Researcher: The target is a GFA family protein from an unclassified Novosphingobium: MTEDVLRGECYCRAVAYSVPDRFAYALICHCHDCQRTTGSAFKPFAGIAADVVSVERGAEHIRRLGDAANHNAFCGQCGSQLWAIVRDGAFAHVTLGTLTSPPTTRPSAHIFVRSQAPWHVIADDLPRYEEFPEG

The starting nanobody, numbered sequentially, is: QVQLQESGGGLVQPGGSLRLSCIASGRTSSIKTMGWFRQVPGKERTFVSGISAKTDDTYYVNSVKGRFTISRDRAKNTVYLQMNSLKPEDTAVYYCAAGKLFFYFAYWGQGTQVTVSS

Co-folded model of the target and the binder:
């Protein structure tokens, strides 16, 4: 079986990675941590099993903020946030802006809109959650 | 509304095995994810394992990889957690959980006790 592979890289291209085009979910998070780690109004990300993220180049440039099971991964040269490892190593949240290949999975909702940046307006029709969906 | 009922907990020696089951009933057609959490007294519930309702892709925290296997029977609306090579650290109340948005769990069972001691 052939599985399509997505490619990504940081701004300076010192780090490159790949993931299978099999994201389990994709969301847009408006929480303050996501704003600060990206320097943006929100973080669009997609989740996949952590162990299928493959570093193709520049592993020595990756800086991790946190511990082995839960951390944010950045390029230490340019600051691009590449992914976060969450849920004690179960998932990687790949930062969509670092992909250079188009994923087949699209964001399906906005989360943490209670923290939405006051200078940003959501213009799409996706569901919006104050924090997380209930029910 | 979705209801979840766990079974299969018990007392086992280190190195032993248990199989947990969770039957889902009610309006189950909108469930995107099912999984297992565990809770040690005085601490928060923590994720253990999950399974996608659509693709059957599975997910595990690092501490259980290679020892626990999650699976499901779609016809019976049942999710299983096969727990092998159990350690005292696995002692907890195990909760079945489900959600309508993957990665987020809104429905919970009542829990089943798993105790691993020599």
């Amino acid at each position: 079986m052939t599985e399509d592979v997505l490619r990504g890289e940081c701004y300076c291209r010192a780090v490159a990675y790949s993931v299978p085009d099999r994201f389990a979910y994709a969301l847009i998070c408006h929480c303050h941590d996501c704003q600060r780690t990206t320097g943006s109004a929100f973080k669009p990300f997609a989740g996949i099993a952590a162990d299928v993220v493959s570093v193709e180049r520049g592993a020595e440039h990756i800086r991790r903020l946190g511990d082995a099971a839960n951390h944010n991964a950045f390029c230490g040269q340019c600051g691009s946030q590449l992914w976060a490892i969450v849920r004690d190593g179960a998932f990687a949240h790949v930062t969509l802006g670092t992909l250079t290949s188009p994923p087949t999975t699209r964001p399906s909702a906005h989360i943490f809109v209670r923290s939405q940046a006051p200078w940003h307006v959501i213009a799409d029709d996706l569901p919006r959650y104050e924090e997380f969906p209930e029910g | 509304q979705v209801q979840l009922q766990e079974s299969g907990g018990g007392l086992v020696q280190p190195g032993g095995s248990l199989r947990l089951s969770c039957i889902a009933s009610g309006r189950t057609s909108s469930i995107k994810t099912m999984g297992w959490f565990r809770q040690v007294p005085g601490k928060e519930r923590t994720f253990v394992s999950g399974i996608s309702a659509k693709t059957d892709d599975t997910y595990y925290v690092n501490s259980v990889k290679g020892r626990f296997t999650i699976s499901r029977d779609r016809a019976k609306n049942t999710v299983y957690l096969q727990m092998n090579s159990l350690k005292p650290e696995d002692t907890a109340v195990y909760y079945c959980a489900a959600g309508k948005l993957f990665f987020y769990f809104a429905y919970w069972g009542q829990g089943t006790q798993v105790t691993v001691s020599s």

Modeller: All structures and outcomes here are computed predictions, untested by experiment.

Researcher: What does leucine in place of the binder's Tyr59, in CDR2, do?

Modeller: It is predicted to destabilize the complex severely. Tyr59 rests against the target's Ala49 and Phe91, while the variant has no reliable pose. Leucine probably cannot replace the ring's broad surface. The starting design remains our reference, the best so far.

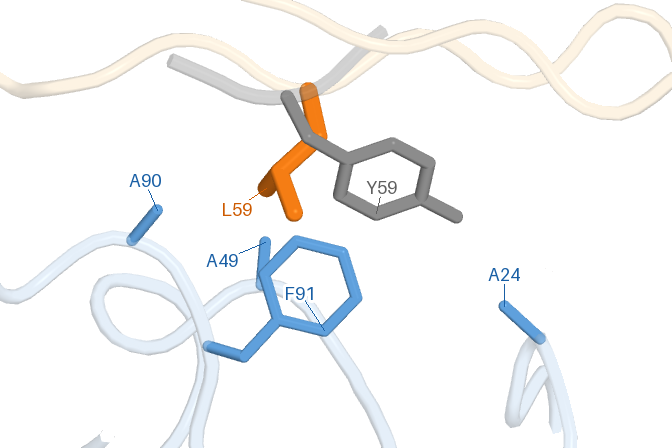
Leucine replacing Tyr59 near Ala49 and Phe91, with the old side chain gray, the new orange and target residues blue. These views use one predicted model apiece and draw its polar contacts as dashes; the description keeps to bonds found in a majority of the models.

Researcher: And tyrosine in place of Asp57, also in CDR2?

Modeller: That is expected to enhance affinity, and becomes the reference. A salt bridge with the target's Arg22 gives way to packing against it, and binder Tyr107 loses its hydrogen bond to the target's Gly135 backbone. Aromatic rings often pair well with arginine, which may outweigh those losses.

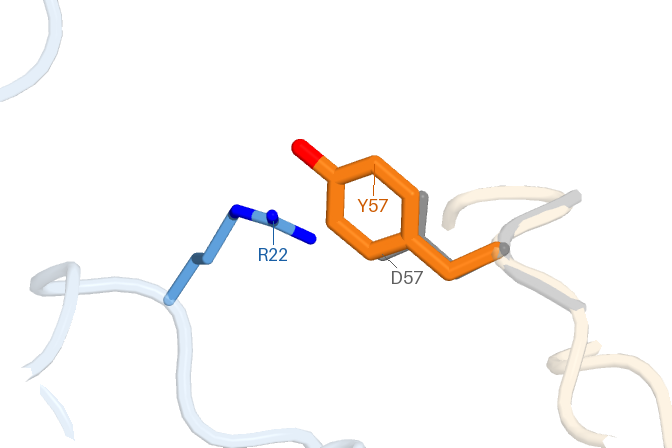
Tyrosine replacing Asp57 beside target Arg22.

Researcher: In CDR3, what about tryptophan in place of Phe103 and glycine in place of Ala106?

Modeller: The pair is predicted to diminish binding sharply, leaving the pose uncertain. Phe103 nestles among the target's Tyr25, Val86, Arg87, Phe91 and His93, with a backbone hydrogen bond to Arg87, while Ala106 touches target Glu134. This trial cannot separate the edits.

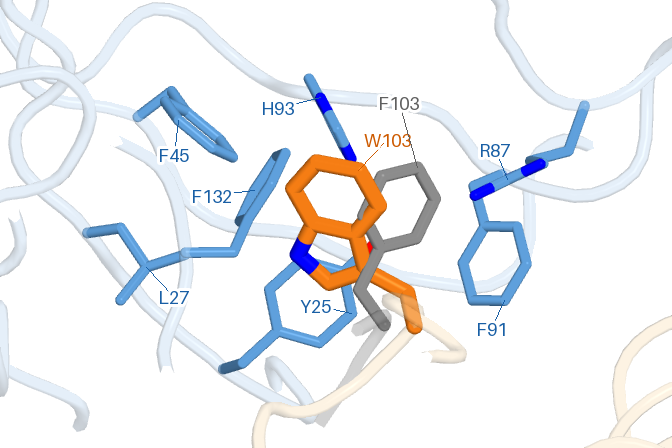
Tryptophan replacing Phe103 near target Tyr25, Arg87 and His93.

Researcher: Tyrosine in place of neighbouring Phe102?

Modeller: This is expected to reduce affinity greatly, and no convincing pose emerges. Phe102 lies against the target's Ala24, Tyr25 and Phe91, a largely nonpolar patch that may lack room or a partner for the added hydroxyl.

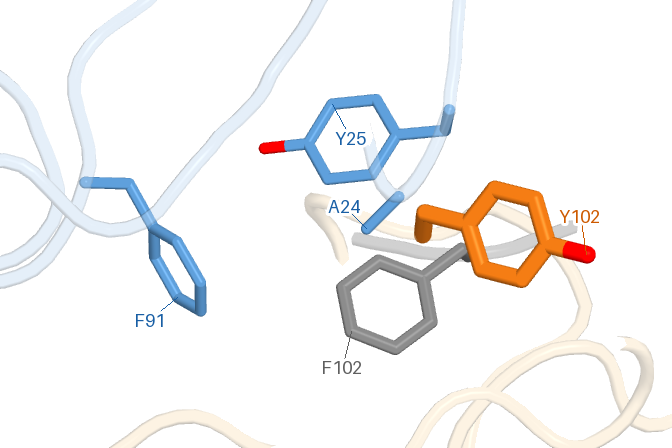
Tyrosine replacing Phe102 near target Ala24, Tyr25 and Phe91.

Researcher: Suppose we put asparagine in place of Tyr57, and arginine in place of both Leu101 and Tyr107 in CDR3?

Modeller: Together they are predicted to destabilize the complex badly, with no dependable pose. On the target, Tyr57 contacts Arg22, Leu101 contacts Leu27 and Pro133, and Tyr107 contacts Gly135. Making all these side chains more polar may sacrifice too much packing.

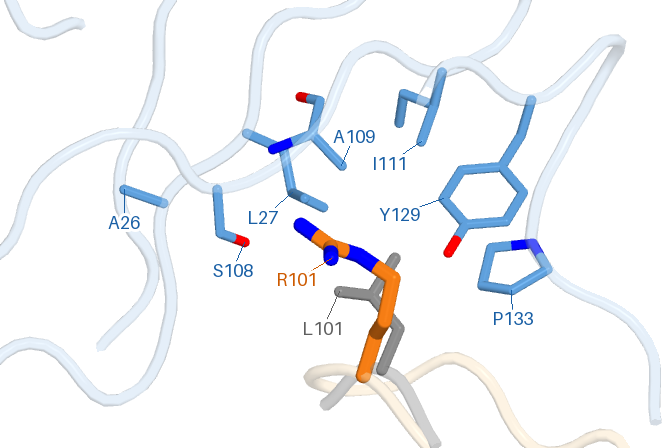
Arginine replacing Leu101, overlaid on the earlier pose near target Leu27 and Pro133.

Researcher: How about tryptophan in place of Phe105, in CDR3?

Modeller: It is predicted to diminish binding steeply, and the pose becomes unreliable. Phe105 only grazes the target's Arg87, so its contacts do not explain this.

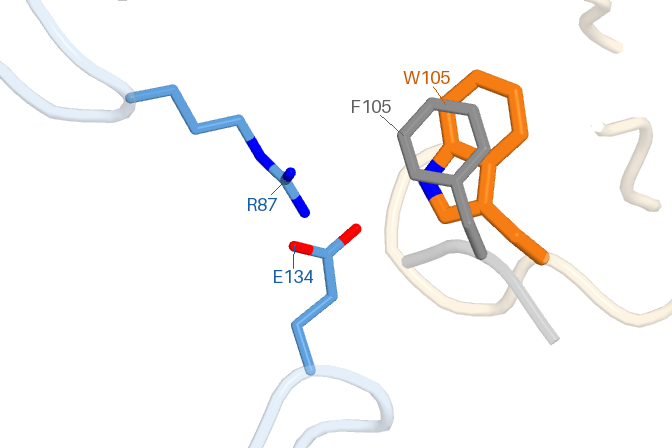
Tryptophan replacing Phe105 near target Arg87 and Glu134.

Researcher: Lysine in place of Tyr57, with phenylalanine in place of Leu101?

Modeller: They are expected to reduce affinity substantially. Phe101 keeps the target's Leu27 and Pro133 and adds Tyr129, but Lys57 brings positive charge close to target Arg22. Binder Asn62 also loses its backbone hydrogen bond with target Asp88. Repulsion is plausible, though neither edit is isolated.

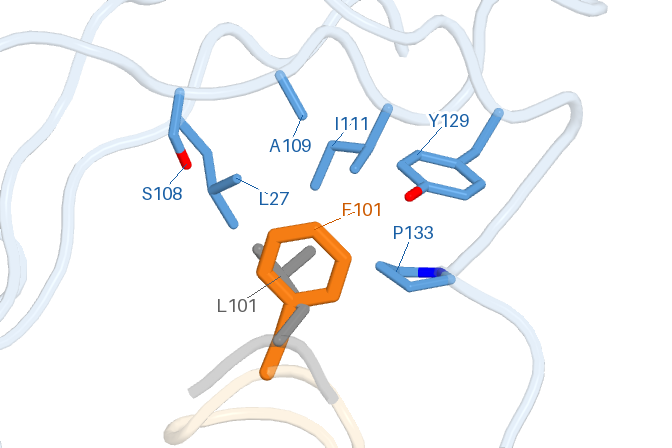
Phenylalanine replacing Leu101 near target Leu27, Tyr129 and Pro133.

Researcher: What of arginine in place of Tyr57, valine in place of Tyr59 and methionine in place of Phe103?

Modeller: The set is predicted to destabilize the complex greatly, and yields no trustworthy pose. It removes the rings facing the target's Arg22, Ala49 and Phe91, and could again set like charges together. Any of these might contribute.

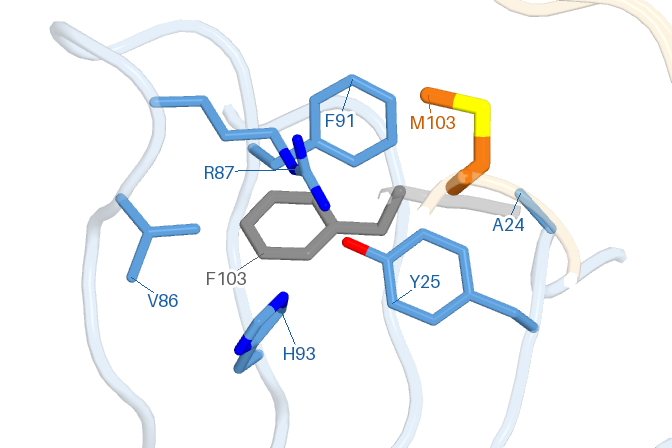
Methionine replacing Phe103 near target Tyr25, Arg87 and Phe91.

Researcher: And tryptophan in place of Phe103 by itself?

Modeller: That is predicted to diminish binding drastically, again without a settled pose. With the surrounding loop unchanged, the larger ring may not fit phenylalanine's site between the target's Tyr25, Arg87 and His93.

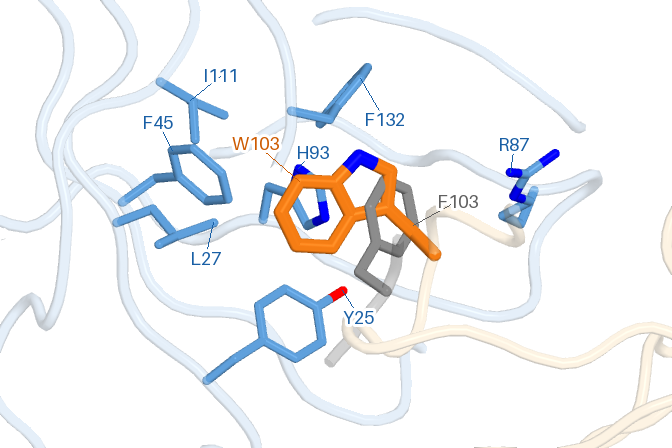
Tryptophan replacing Phe103 near target Tyr25, Leu27 and His93.

Researcher: Phenylalanine in place of both Tyr57 and CDR3's Lys100, plus isoleucine in place of Phe103?

Modeller: These are expected to reduce affinity heavily, with the pose unresolved. Lys100 merely brushes the target's Gly135, and position 57 keeps a ring. Branched isoleucine may fill Phe103's site poorly, but the edits are confounded.

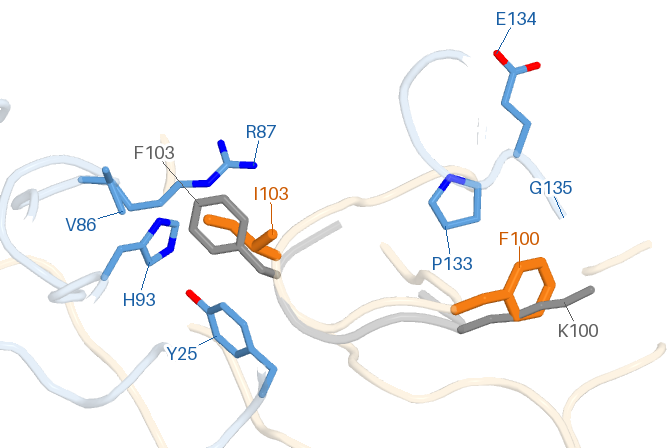
Isoleucine replacing Phe103 and phenylalanine replacing Lys100, with target Tyr25, Arg87 and Gly135.

Researcher: What about aspartate in place of Leu101, tryptophan in place of Phe103 and methionine in place of Tyr104, all in CDR3?

Modeller: This combination is predicted to boost binding, and becomes the reference. The pose shifts. Trp103 now lies against the target's Tyr25, Leu27, Tyr129, Phe132 and Pro133, taking over much of the surface that Leu101 and Tyr104 covered. Asp101 makes no lasting contact, and Met104 meets target Tyr129 and Pro133.

Binder Phe102 now makes the backbone hydrogen bond to target Arg87. Binder Lys65 trades a salt bridge with target Asp51 for a hydrogen bond to the Gly89 backbone, and Tyr107 leaves Gly135. Since tryptophan alone fares badly, the neighbouring edits probably make room for it.

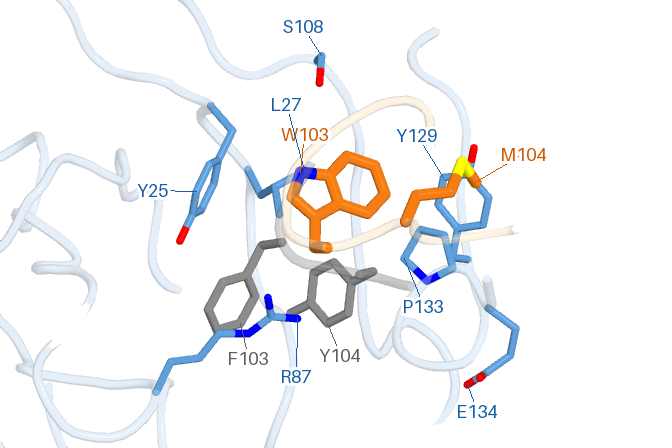
Tryptophan replacing Phe103 and methionine replacing Tyr104, near target Tyr25, Tyr129 and Pro133.

Researcher: From there, aspartate in place of Phe102 and phenylalanine in place of Trp103?

Modeller: They are predicted to destabilize the complex severely, and no credible pose remains. Aspartate would put charge against the target's Ala24, Tyr25 and Phe91, while phenylalanine offers less surface than Trp103. Either could matter.

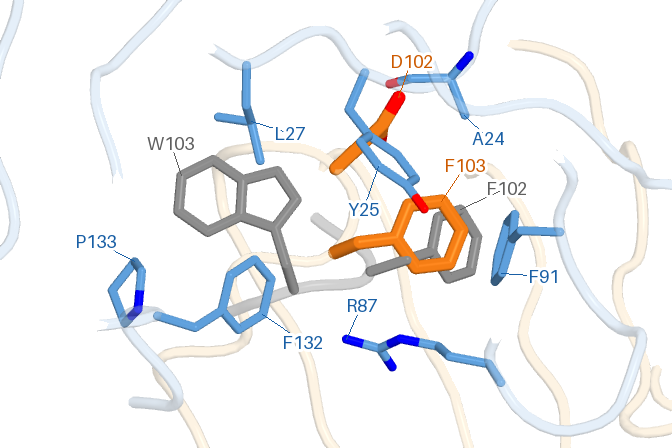
Aspartate replacing Phe102 and phenylalanine replacing Trp103, near target Tyr25, Phe91 and Phe132.

Researcher: Valine in place of Ala106?

Modeller: It is expected to reduce affinity sharply, leaving the pose in doubt. Ala106 has no steady target contact now, so the interface offers no explanation. A branched side chain might disturb the loop's shape.

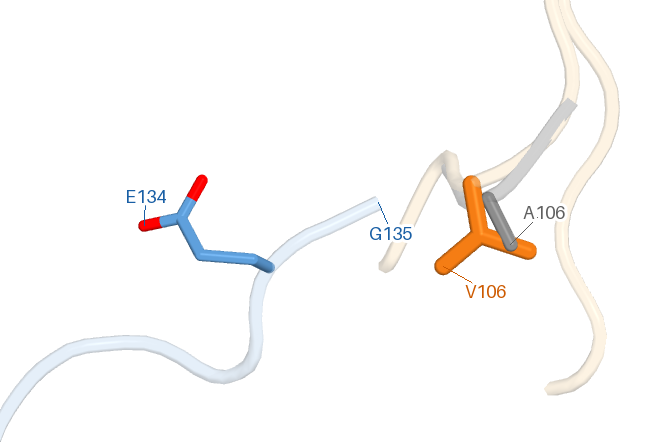
Valine replacing Ala106, overlaid on the earlier pose near target Glu134 and Gly135.

Researcher: And tryptophan in place of Phe105 on this reference?

Modeller: Here it is predicted to stabilize the complex, and is carried forward. Both rings only skim the target's Arg87 and Glu134, so contacts do not account for the gain. The opposite outcome earlier suggests a dependence on the remodelled CDR3.

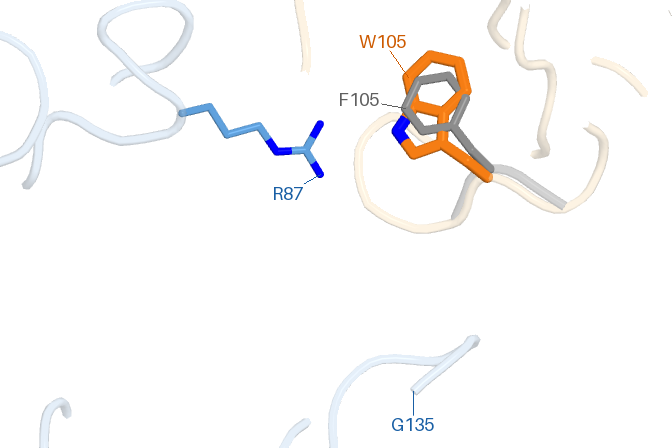
Tryptophan replacing Phe105 near target Arg87 and Gly135.

Researcher: Glycine in place of Asp101, with tyrosine in place of Phe102?

Modeller: The pair is predicted to diminish binding greatly, with no clear pose. Asp101 has only faint contact with the target's Ala24 and Tyr25, whereas Phe102 presses against them and Phe91. The hydroxyl is again suspect, though glycine could also loosen the loop.

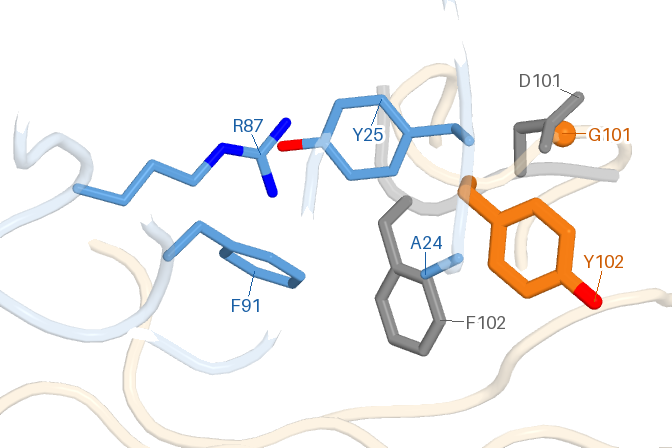
Tyrosine replacing Phe102 and glycine replacing Asp101, overlaid on the earlier pose near target Ala24, Tyr25 and Phe91.

Researcher: Serine in place of Asp101 and phenylalanine in place of Trp103?

Modeller: These are expected to reduce affinity markedly, and the pose is indeterminate. Trp103 by now also reaches the target's Ala109, and a smaller ring may not span that broad surface. Serine's share is unknown.

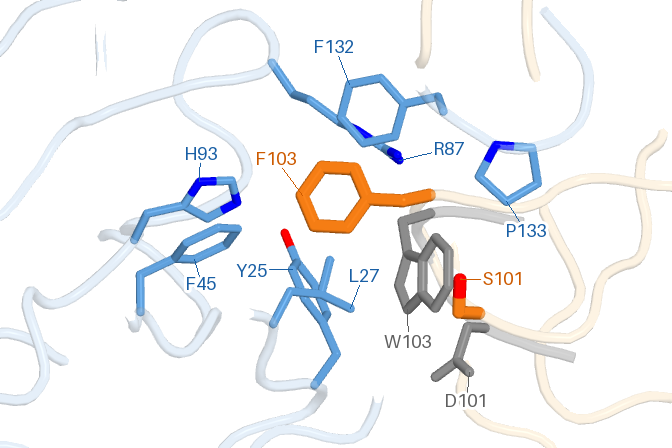
Phenylalanine replacing Trp103 and serine replacing Asp101, overlaid on the earlier pose near target Tyr25, Leu27 and Phe132.

Researcher: What about asparagine in place of Tyr57, arginine in place of Tyr59 and histidine in place of Ala106?

Modeller: They are predicted to destabilize the complex profoundly, giving no reliable pose. The CDR2 rings facing the target's Arg22, Ala49 and Phe91 disappear, and position 106, which has no steady contact, gains bulk. No single edit can be blamed.

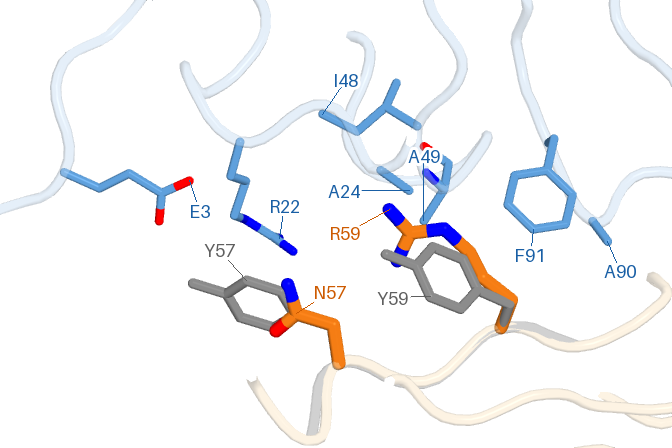
Arginine replacing Tyr59 and asparagine replacing Tyr57, overlaid on the earlier pose near target Arg22, Ala49 and Phe91.

Researcher: Valine in place of Thr33, in CDR1, with glycine in place of Ala106?

Modeller: This is expected to enhance affinity, and both edits are kept. Position 33 has no steady target contact before or after, and Gly106 only brushes the target's Gly135. The contacts leave the gain unexplained, and neither edit can claim it alone.

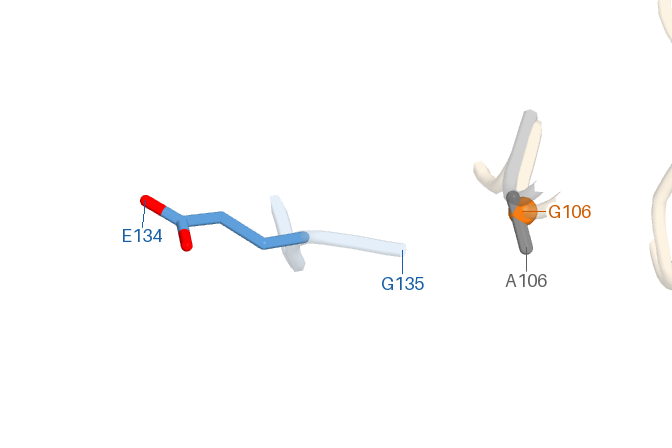
Glycine replacing Ala106 near target Glu134 and Gly135.

Researcher: Which design is best overall?

Modeller: That latest reference, predicted to bind far better than the start, with a confidently modelled interface: QVQLQESGGGLVQPGGSLRLSCIASGRTSSIKVMGWFRQVPGKERTFVSGISAKTDYTYYVNSVKGRFTISRDRAKNTVYLQMNSLKPEDTAVYYCAAGKDFWMWGYWGQGTQVTVSS

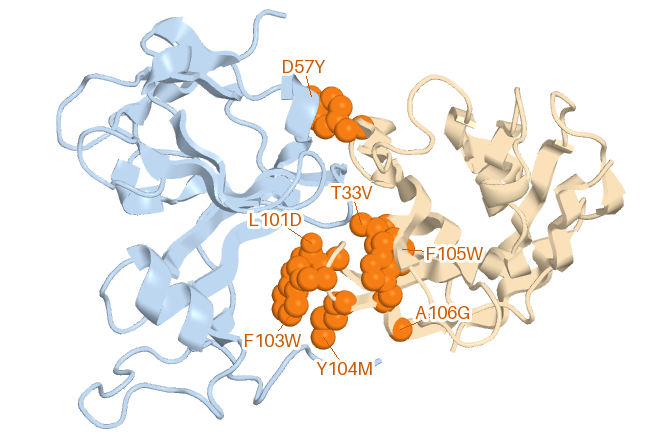
The final complex, with the target pale blue, the binder pale orange and side chains differing from the start as orange spheres.

Researcher: So what does this target want from a binder?

Modeller: The predictions favor aromatic side chains on its largely nonpolar patches. Binder Phe102 covers Ala24, Tyr25 and Phe91, and Tyr59 covers Ala49 and Phe91. Trp103 spans the surface from Tyr25 and Leu27 to Phe132 and Pro133, but is favored only alongside Asp101 and Met104. Tyr57 lies against target Arg22 and, in the final design, hydrogen-bonds to Glu3.

The binder's framework contributes too, though no trial edits it. Phe47 and Val61 pack against the target stretch from Arg87 to Phe91, while Asn62 and Lys65 hydrogen-bond to its backbone. Away from the main contacts, the remodelled CDR3 does well with tryptophan at 105 and a small residue at 106.

The predictions disfavor leucine at 59, a hydroxyl at 102 and valine at 106. Less certainly, since these come with other edits, they disfavor positive charge facing Arg22, negative charge at 102 and shrinking Trp103. CDR3 edits are best judged together, because the same substitution can help or harm depending on its neighbours.